Scientist: The target is a YciI family protein from an unclassified Sphingobium, possibly just one domain of it.

Target sequence: MFIVSLHYIVDLPTVDSHMDAHVAWLKAGLADGWLLVAGRKVPRDGGILIARGVKADIEAKVATDPFVLNGVAEVTLTQFNPSFVADGLEFLKT

Starting nanobody: DVQLQASGGGSVQAGGSLRLSCVASQNIFGFNWMGWYRQVPGSQRERVALINIDGPYYAGSVEGRFTISRDNAKNSIYLQMNNLKPEDSAVYYCRAGSIRQYWGQGTQVTVSS

The predicted pose of the binder on its target:
Amino acid sequence: MFIVSLHYIVDLPTVDSHMDAHVAWLKAGLADGWLLVAGRKVPRDGGILIARGVKADIEAKVATDPFVLNGVAEVTLTQFNPSFVADGLEFLKT
Amino acid sequence: DVQLQASGGGSVQAGGSLRLSCVASQNIFGFNWMGWYRQVPGSQRERVALINIDGPYYAGSVEGRFTISRDNAKNSIYLQMNNLKPEDSAVYYCRAGSIRQYWGQGTQVTVSS
């Protein structure tokens, strides 16, 4: 699994000018099933995605994020194995 | 393998000018953004200027004094630094990114009062 950390590299008005395209991209990723969670950081300096798949595929999908394509955010990927999960989340271990 | 090489640092008196250059070892078409960062000892690197599809962005402390530019034919970005102040003394780094980010080697800028 992957934690995808987005860090904004431009001001918030510029980030917000790309927000509708980014939200459409998030919804497509959720519908396609590789994206599990997306959320805004607190304080608001970026976002976090939780994704499942092969590293090369996740990198390719995240490279199409409007925030990434337009140079609005930089990306850090952290891969981890979900060795312990809450009840109802056992499917993350496969 | 991407390499960024920064140059053009040096010593100047306050009010002086310098022009930094950053040359990429490969075609910069793959970068979605490029920029300049600076660091004083004991501090985190701070973004000074950035260029992406929407245009240039500047830190408030350098706005009106510094100009970032891009030359795709030379695989280069530049930082024109005018009206330099002692507070601008730092190691300057170029950076570029898309899905991955790359740092250049630092170039020292020293502004004496």

Where is the site?

Colleague: It spans the target's Ile9 to His18 and Lys55 to Leu77, taking in helices, loops and strand. Numbering runs sequentially along each chain, without an antibody scheme. All structures and effects here come from comparing computed models, and none is measured.

Scientist: What does Ile99Thr do in the binder's CDR3?

Colleague: It is predicted to destabilize the complex greatly. Ile99 rests against the target's Val62, Ala63 and Val75, and with threonine no reliable binding mode emerges. A smaller, polar side chain probably covers this hydrophobic patch poorly.

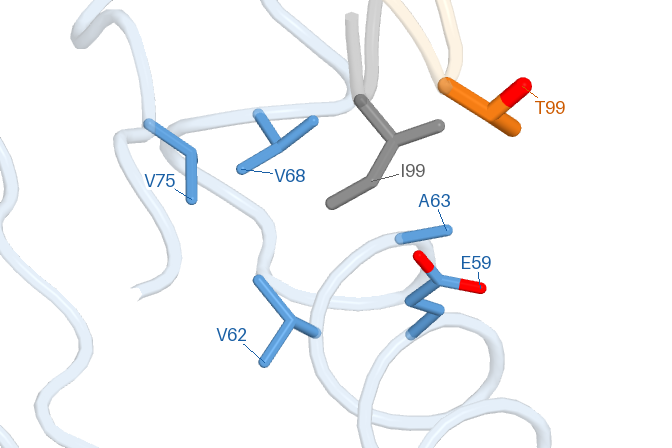
Ile99Thr near the target's Val62, Ala63 and Val75, with the old side chain gray, the new one orange and target residues blue. The close-ups each come from a single predicted structure, whose polar contacts are dashed; some don't hold up in repeat predictions, and the text doesn't count them.

Scientist: And Asn32His, in CDR1?

Colleague: The predicted effect is negative. Asn32 hydrogen bonds to the backbone of the target's Val68 and lies against Leu69. Histidine touches both, but bonds to the Leu69 backbone instead. The smaller amide may suit this helix end better.

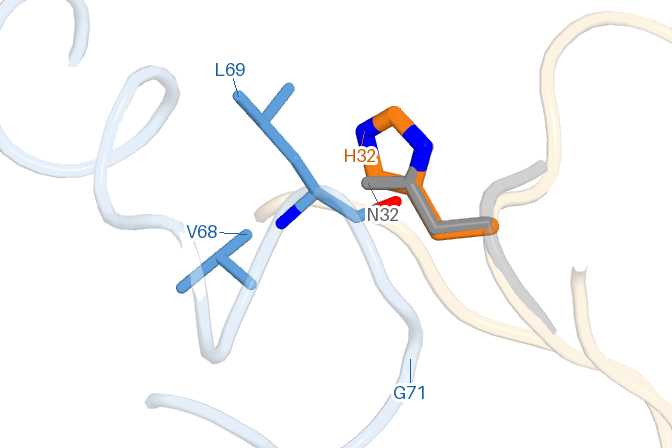
Asn32His beside the target's Val68 and Leu69.

Scientist: What about its neighbor, with Trp33Phe?

Colleague: That design comes out far behind in the prediction. Trp33 covers the target's Ile9 and Gly71, while the phenylalanine version has no dependable placement. Glycine leaves the backbone exposed, and the broad indole probably spans that surface better than a single ring.

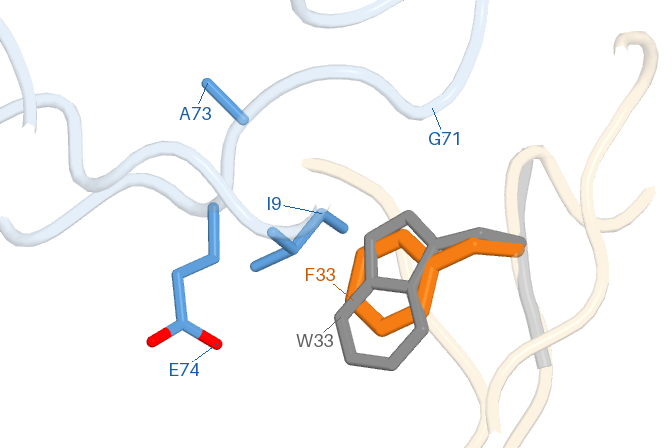
Trp33Phe by the target's Ile9 and Gly71.

Scientist: How does Tyr57Gly fare in CDR2?

Colleague: The predicted effect is about neutral, so tyrosine stays. Its ring touches the target's Val10 and Thr14, whereas glycine keeps no lasting contact. That packing seems to add little overall.

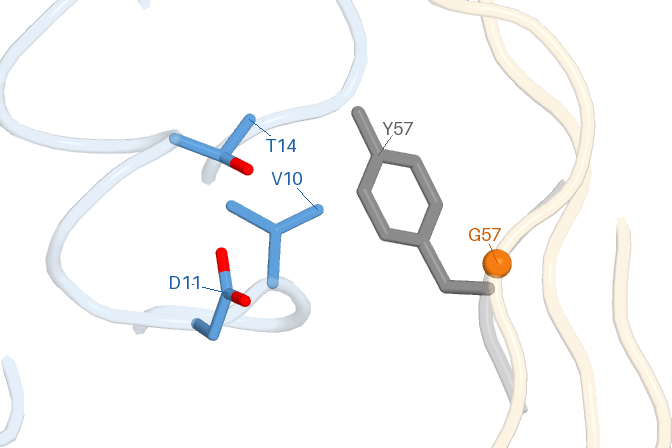
Tyr57Gly near the target's Val10 and Thr14.

Scientist: And Asn52Tyr, in the same loop?

Colleague: The predicted effect is strongly negative. Asn52 sits against the target's Gly71 and hydrogen bonds to the backbone of Asn70 and Gly71. With tyrosine, the model cannot place the binder with confidence. The ring probably cannot reproduce the amide's close polar fit.

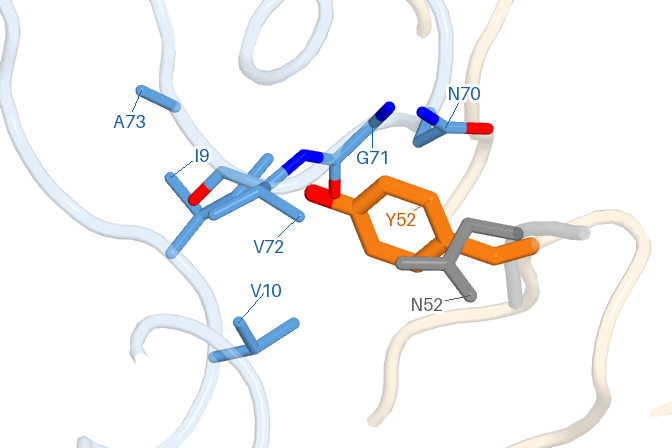
Asn52Tyr laid onto the earlier design's pose, by the target's Asn70 and Gly71.

Scientist: What happens with Ser98Asp in CDR3?

Colleague: It falls well behind in the prediction. Ser98 only grazes the target's Val68, yet aspartate leaves the docking uncertain. So slight a contact doesn't explain this, though a charge beside a hydrophobic residue could be costly.

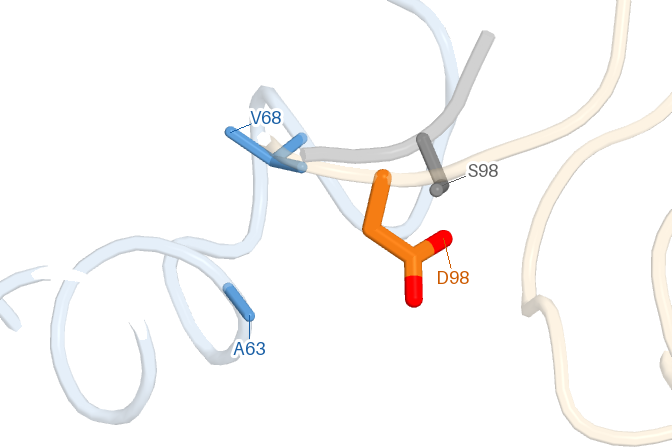
Ser98Asp near the target's Ala63 and Val68.

Scientist: And Leu50Tyr, in CDR2?

Colleague: This is predicted to destabilize the complex severely. Leu50 meets the target's Ile9, one aliphatic side chain against another, and tyrosine yields no convincing arrangement. Its longer, rigid ring may crowd a spot that the binder's Trp33 and Arg47 also touch.

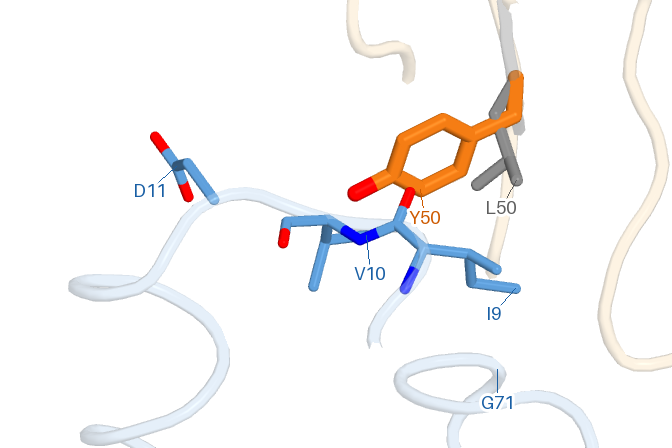
Leu50Tyr laid onto the earlier design's pose, near the target's Ile9 and Val10.

Scientist: What does Asp54Leu do in that loop?

Colleague: It has a large negative effect in the prediction. Asp54 hydrogen bonds to the target's His18, and the leucine design finds no settled position. Leucine's side chain cannot accept that bond, which may leave the histidine without a partner.

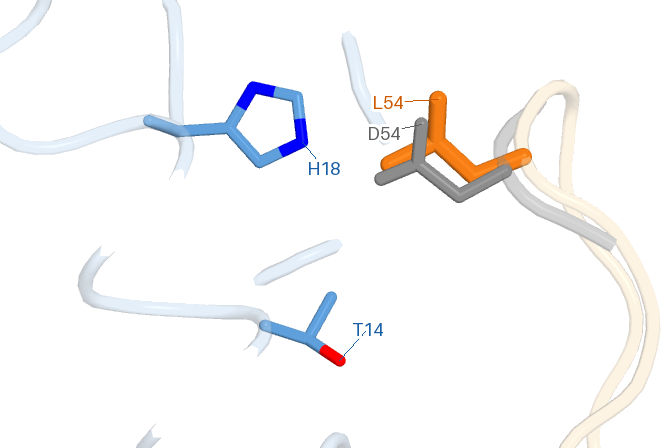
Asp54Leu laid onto the earlier design's pose, near the target's Thr14 and His18.

Scientist: How about Arg100Tyr in CDR3?

Colleague: The predicted effect is positive, and this becomes the running best. Arginine forms a salt bridge with the target's Glu59. Tyrosine both hydrogen bonds to that glutamate and packs against it, which seems to outweigh losing the charge pair and the touch between the binder's Ile99 and the target's Ala63.

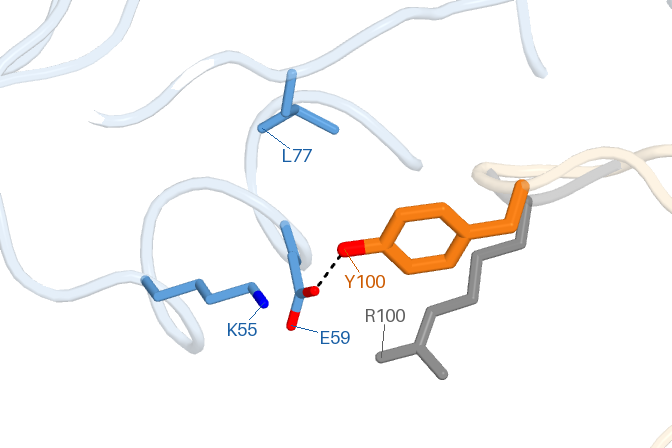
Arg100Tyr among the target's Lys55, Glu59 and Leu77.

Scientist: From there, what does Tyr100Trp do?

Colleague: It comes out behind the running best in the prediction. Tryptophan still leans on the target's Glu59 but loses the hydrogen bond, and the binder's Ile99 regains Ala63 without making up the difference. That suggests tyrosine's hydroxyl matters, so Tyr100 stays.

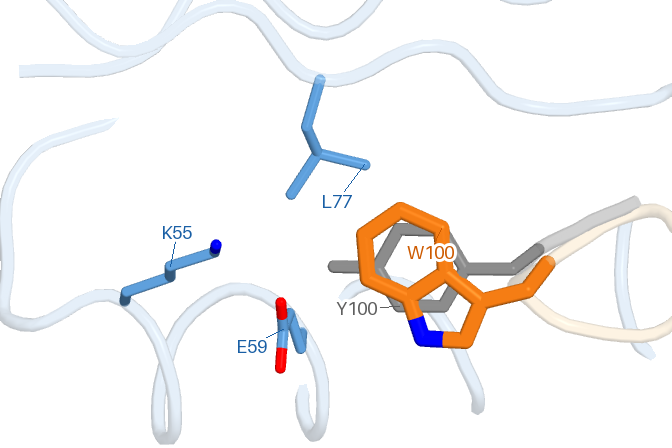
Tyr100Trp among the target's Lys55, Glu59 and Leu77.

Scientist: And Gln101Trp, next along CDR3?

Colleague: The change is predicted to destabilize the complex substantially. In the running best, Gln101 lies against the target's Glu74 and hydrogen bonds to the Val75 backbone. Tryptophan keeps the bond but loses the Glu74 contact, while the binder's Ile99 picks up Glu59. The bulky ring may sit poorly along this strand.

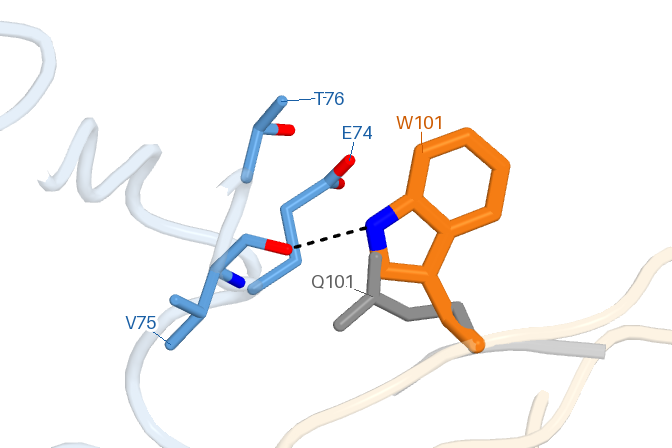
Gln101Trp by the target's Glu74, Val75 and Thr76.

Scientist: What about Gln101Glu?

Colleague: Its predicted effect is negative. Glutamate has nearly glutamine's shape, but loses the packing and the backbone bond, and brings a negative charge close to the target's Glu74. Repulsion is a likely cause.

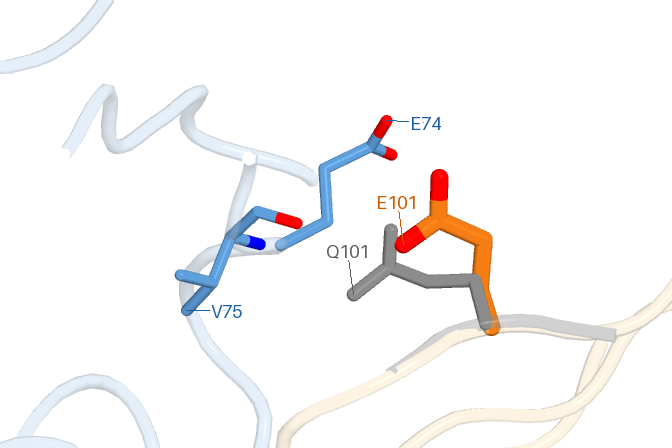
Gln101Glu beside the target's Glu74 and Val75.

Scientist: How does Tyr57His do in CDR2?

Colleague: It is predicted to stabilize the complex, making a new running best that also carries Tyr100. Histidine keeps tyrosine's contact with the target's Val10 and drops the one with Thr14. The contacts don't explain the gain, especially as glycine here makes little difference.

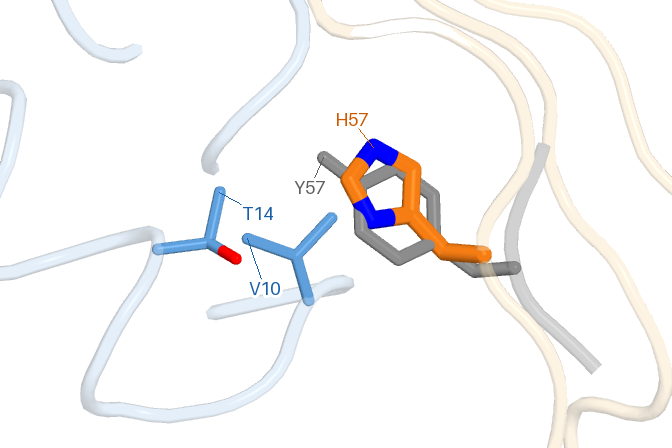
Tyr57His near the target's Val10 and Thr14.

Scientist: And Ile99Tyr, in CDR3?

Colleague: It comes out about level in the prediction, so isoleucine stays. Like Ile99 in the running best, tyrosine covers the target's Val62, Ala63 and Val75, and it also reaches Glu59. However, the binder's Tyr100 stops packing against Glu59, and Gln101 loses its bond to Val75. The gains and losses may cancel.

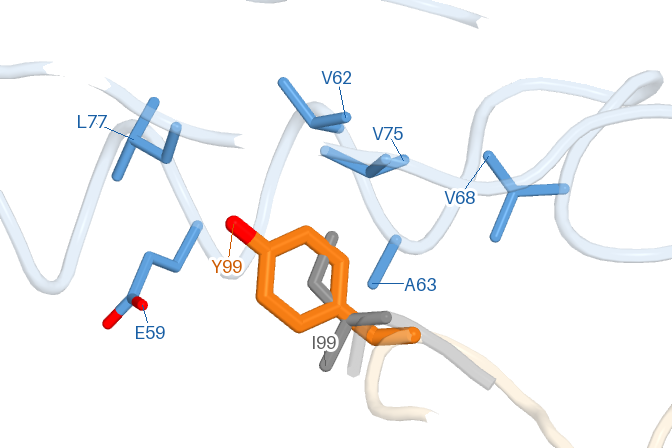
Ile99Tyr near the target's Glu59, Val62, Ala63 and Val75.

Scientist: What does Asn52Leu do in CDR2?

Colleague: That design trails far behind in the prediction. Leucine touches the target's Val10 and Gly71 but gives up the backbone bonds to Asn70 and Gly71. The binder's Ile53 also loses the target's Asn70, and Asp54 loses His18. Since leucine is close to asparagine in size, the amide itself probably anchors this loop.

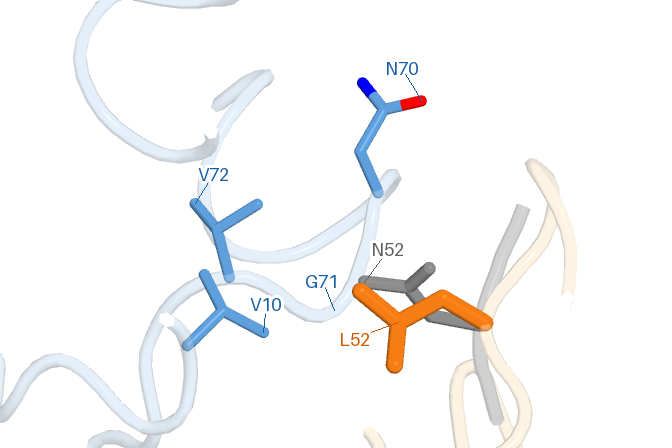
Asn52Leu by the target's Val10, Asn70 and Gly71.

Scientist: And Asn52Phe?

Colleague: The predicted effect is sharply negative, with no trustworthy model of the complex. Like tyrosine and leucine, phenylalanine lacks the amide that bonds to the target's Asn70 and Gly71 backbone, probably the shared problem.

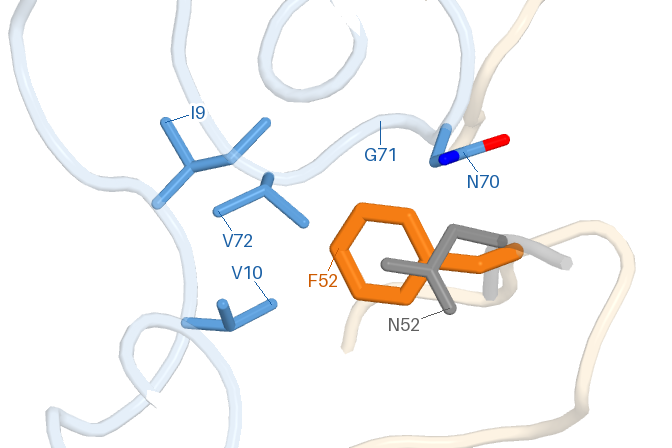
Asn52Phe laid onto the earlier design's pose, near the target's Asn70 and Gly71.

Scientist: Which design is best overall?

Colleague: The one carrying Arg100Tyr and Tyr57His. It comes out far ahead of the start in the prediction, with a confidently modelled interface.

Final sequence: DVQLQASGGGSVQAGGSLRLSCVASQNIFGFNWMGWYRQVPGSQRERVALINIDGPHYAGSVEGRFTISRDNAKNSIYLQMNNLKPEDSAVYYCRAGSIYQYWGQGTQVTVSS

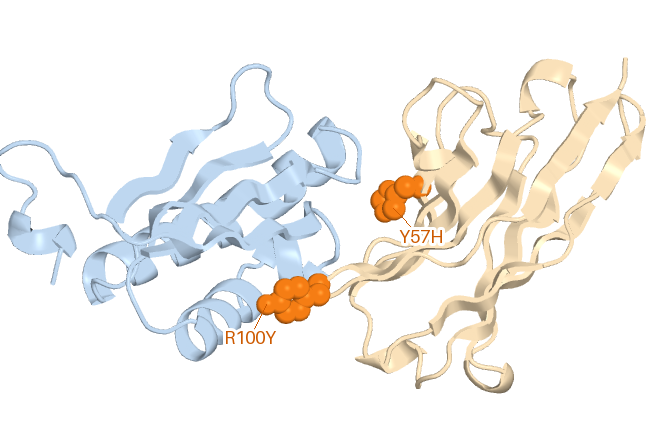
The final complex, with the target pale blue, the binder pale orange and the changed side chains, His57 and Tyr100, as orange spheres.

Scientist: So what does this target want from a binder?

Colleague: The predictions favor hydrophobic cover in two places: Trp33 and Leu50 on the target's Ile9, and a sizable side chain at 99, isoleucine or tyrosine, on its Val62, Ala63 and Val75. They favor compact polar partners too, with Asn32 and Asn52 bonding to the target's backbone and Asp54 to its His18.

Near the target's acidic residues, they prefer Tyr100, which both packs and bonds with Glu59, and neutral Gln101 beside Glu74. The binder's Arg95 pairs with Glu74 and its Arg47 bonds to the Ile9 backbone, though neither is varied. At binder position 57, histidine is preferred for unclear reasons.

The predictions argue against shrinking Trp33, putting threonine at 99, placing acids at 98 or 101, adding bulky rings at 50 or 101, and trading the hydrogen bonds at 52 or 54 for hydrophobic side chains.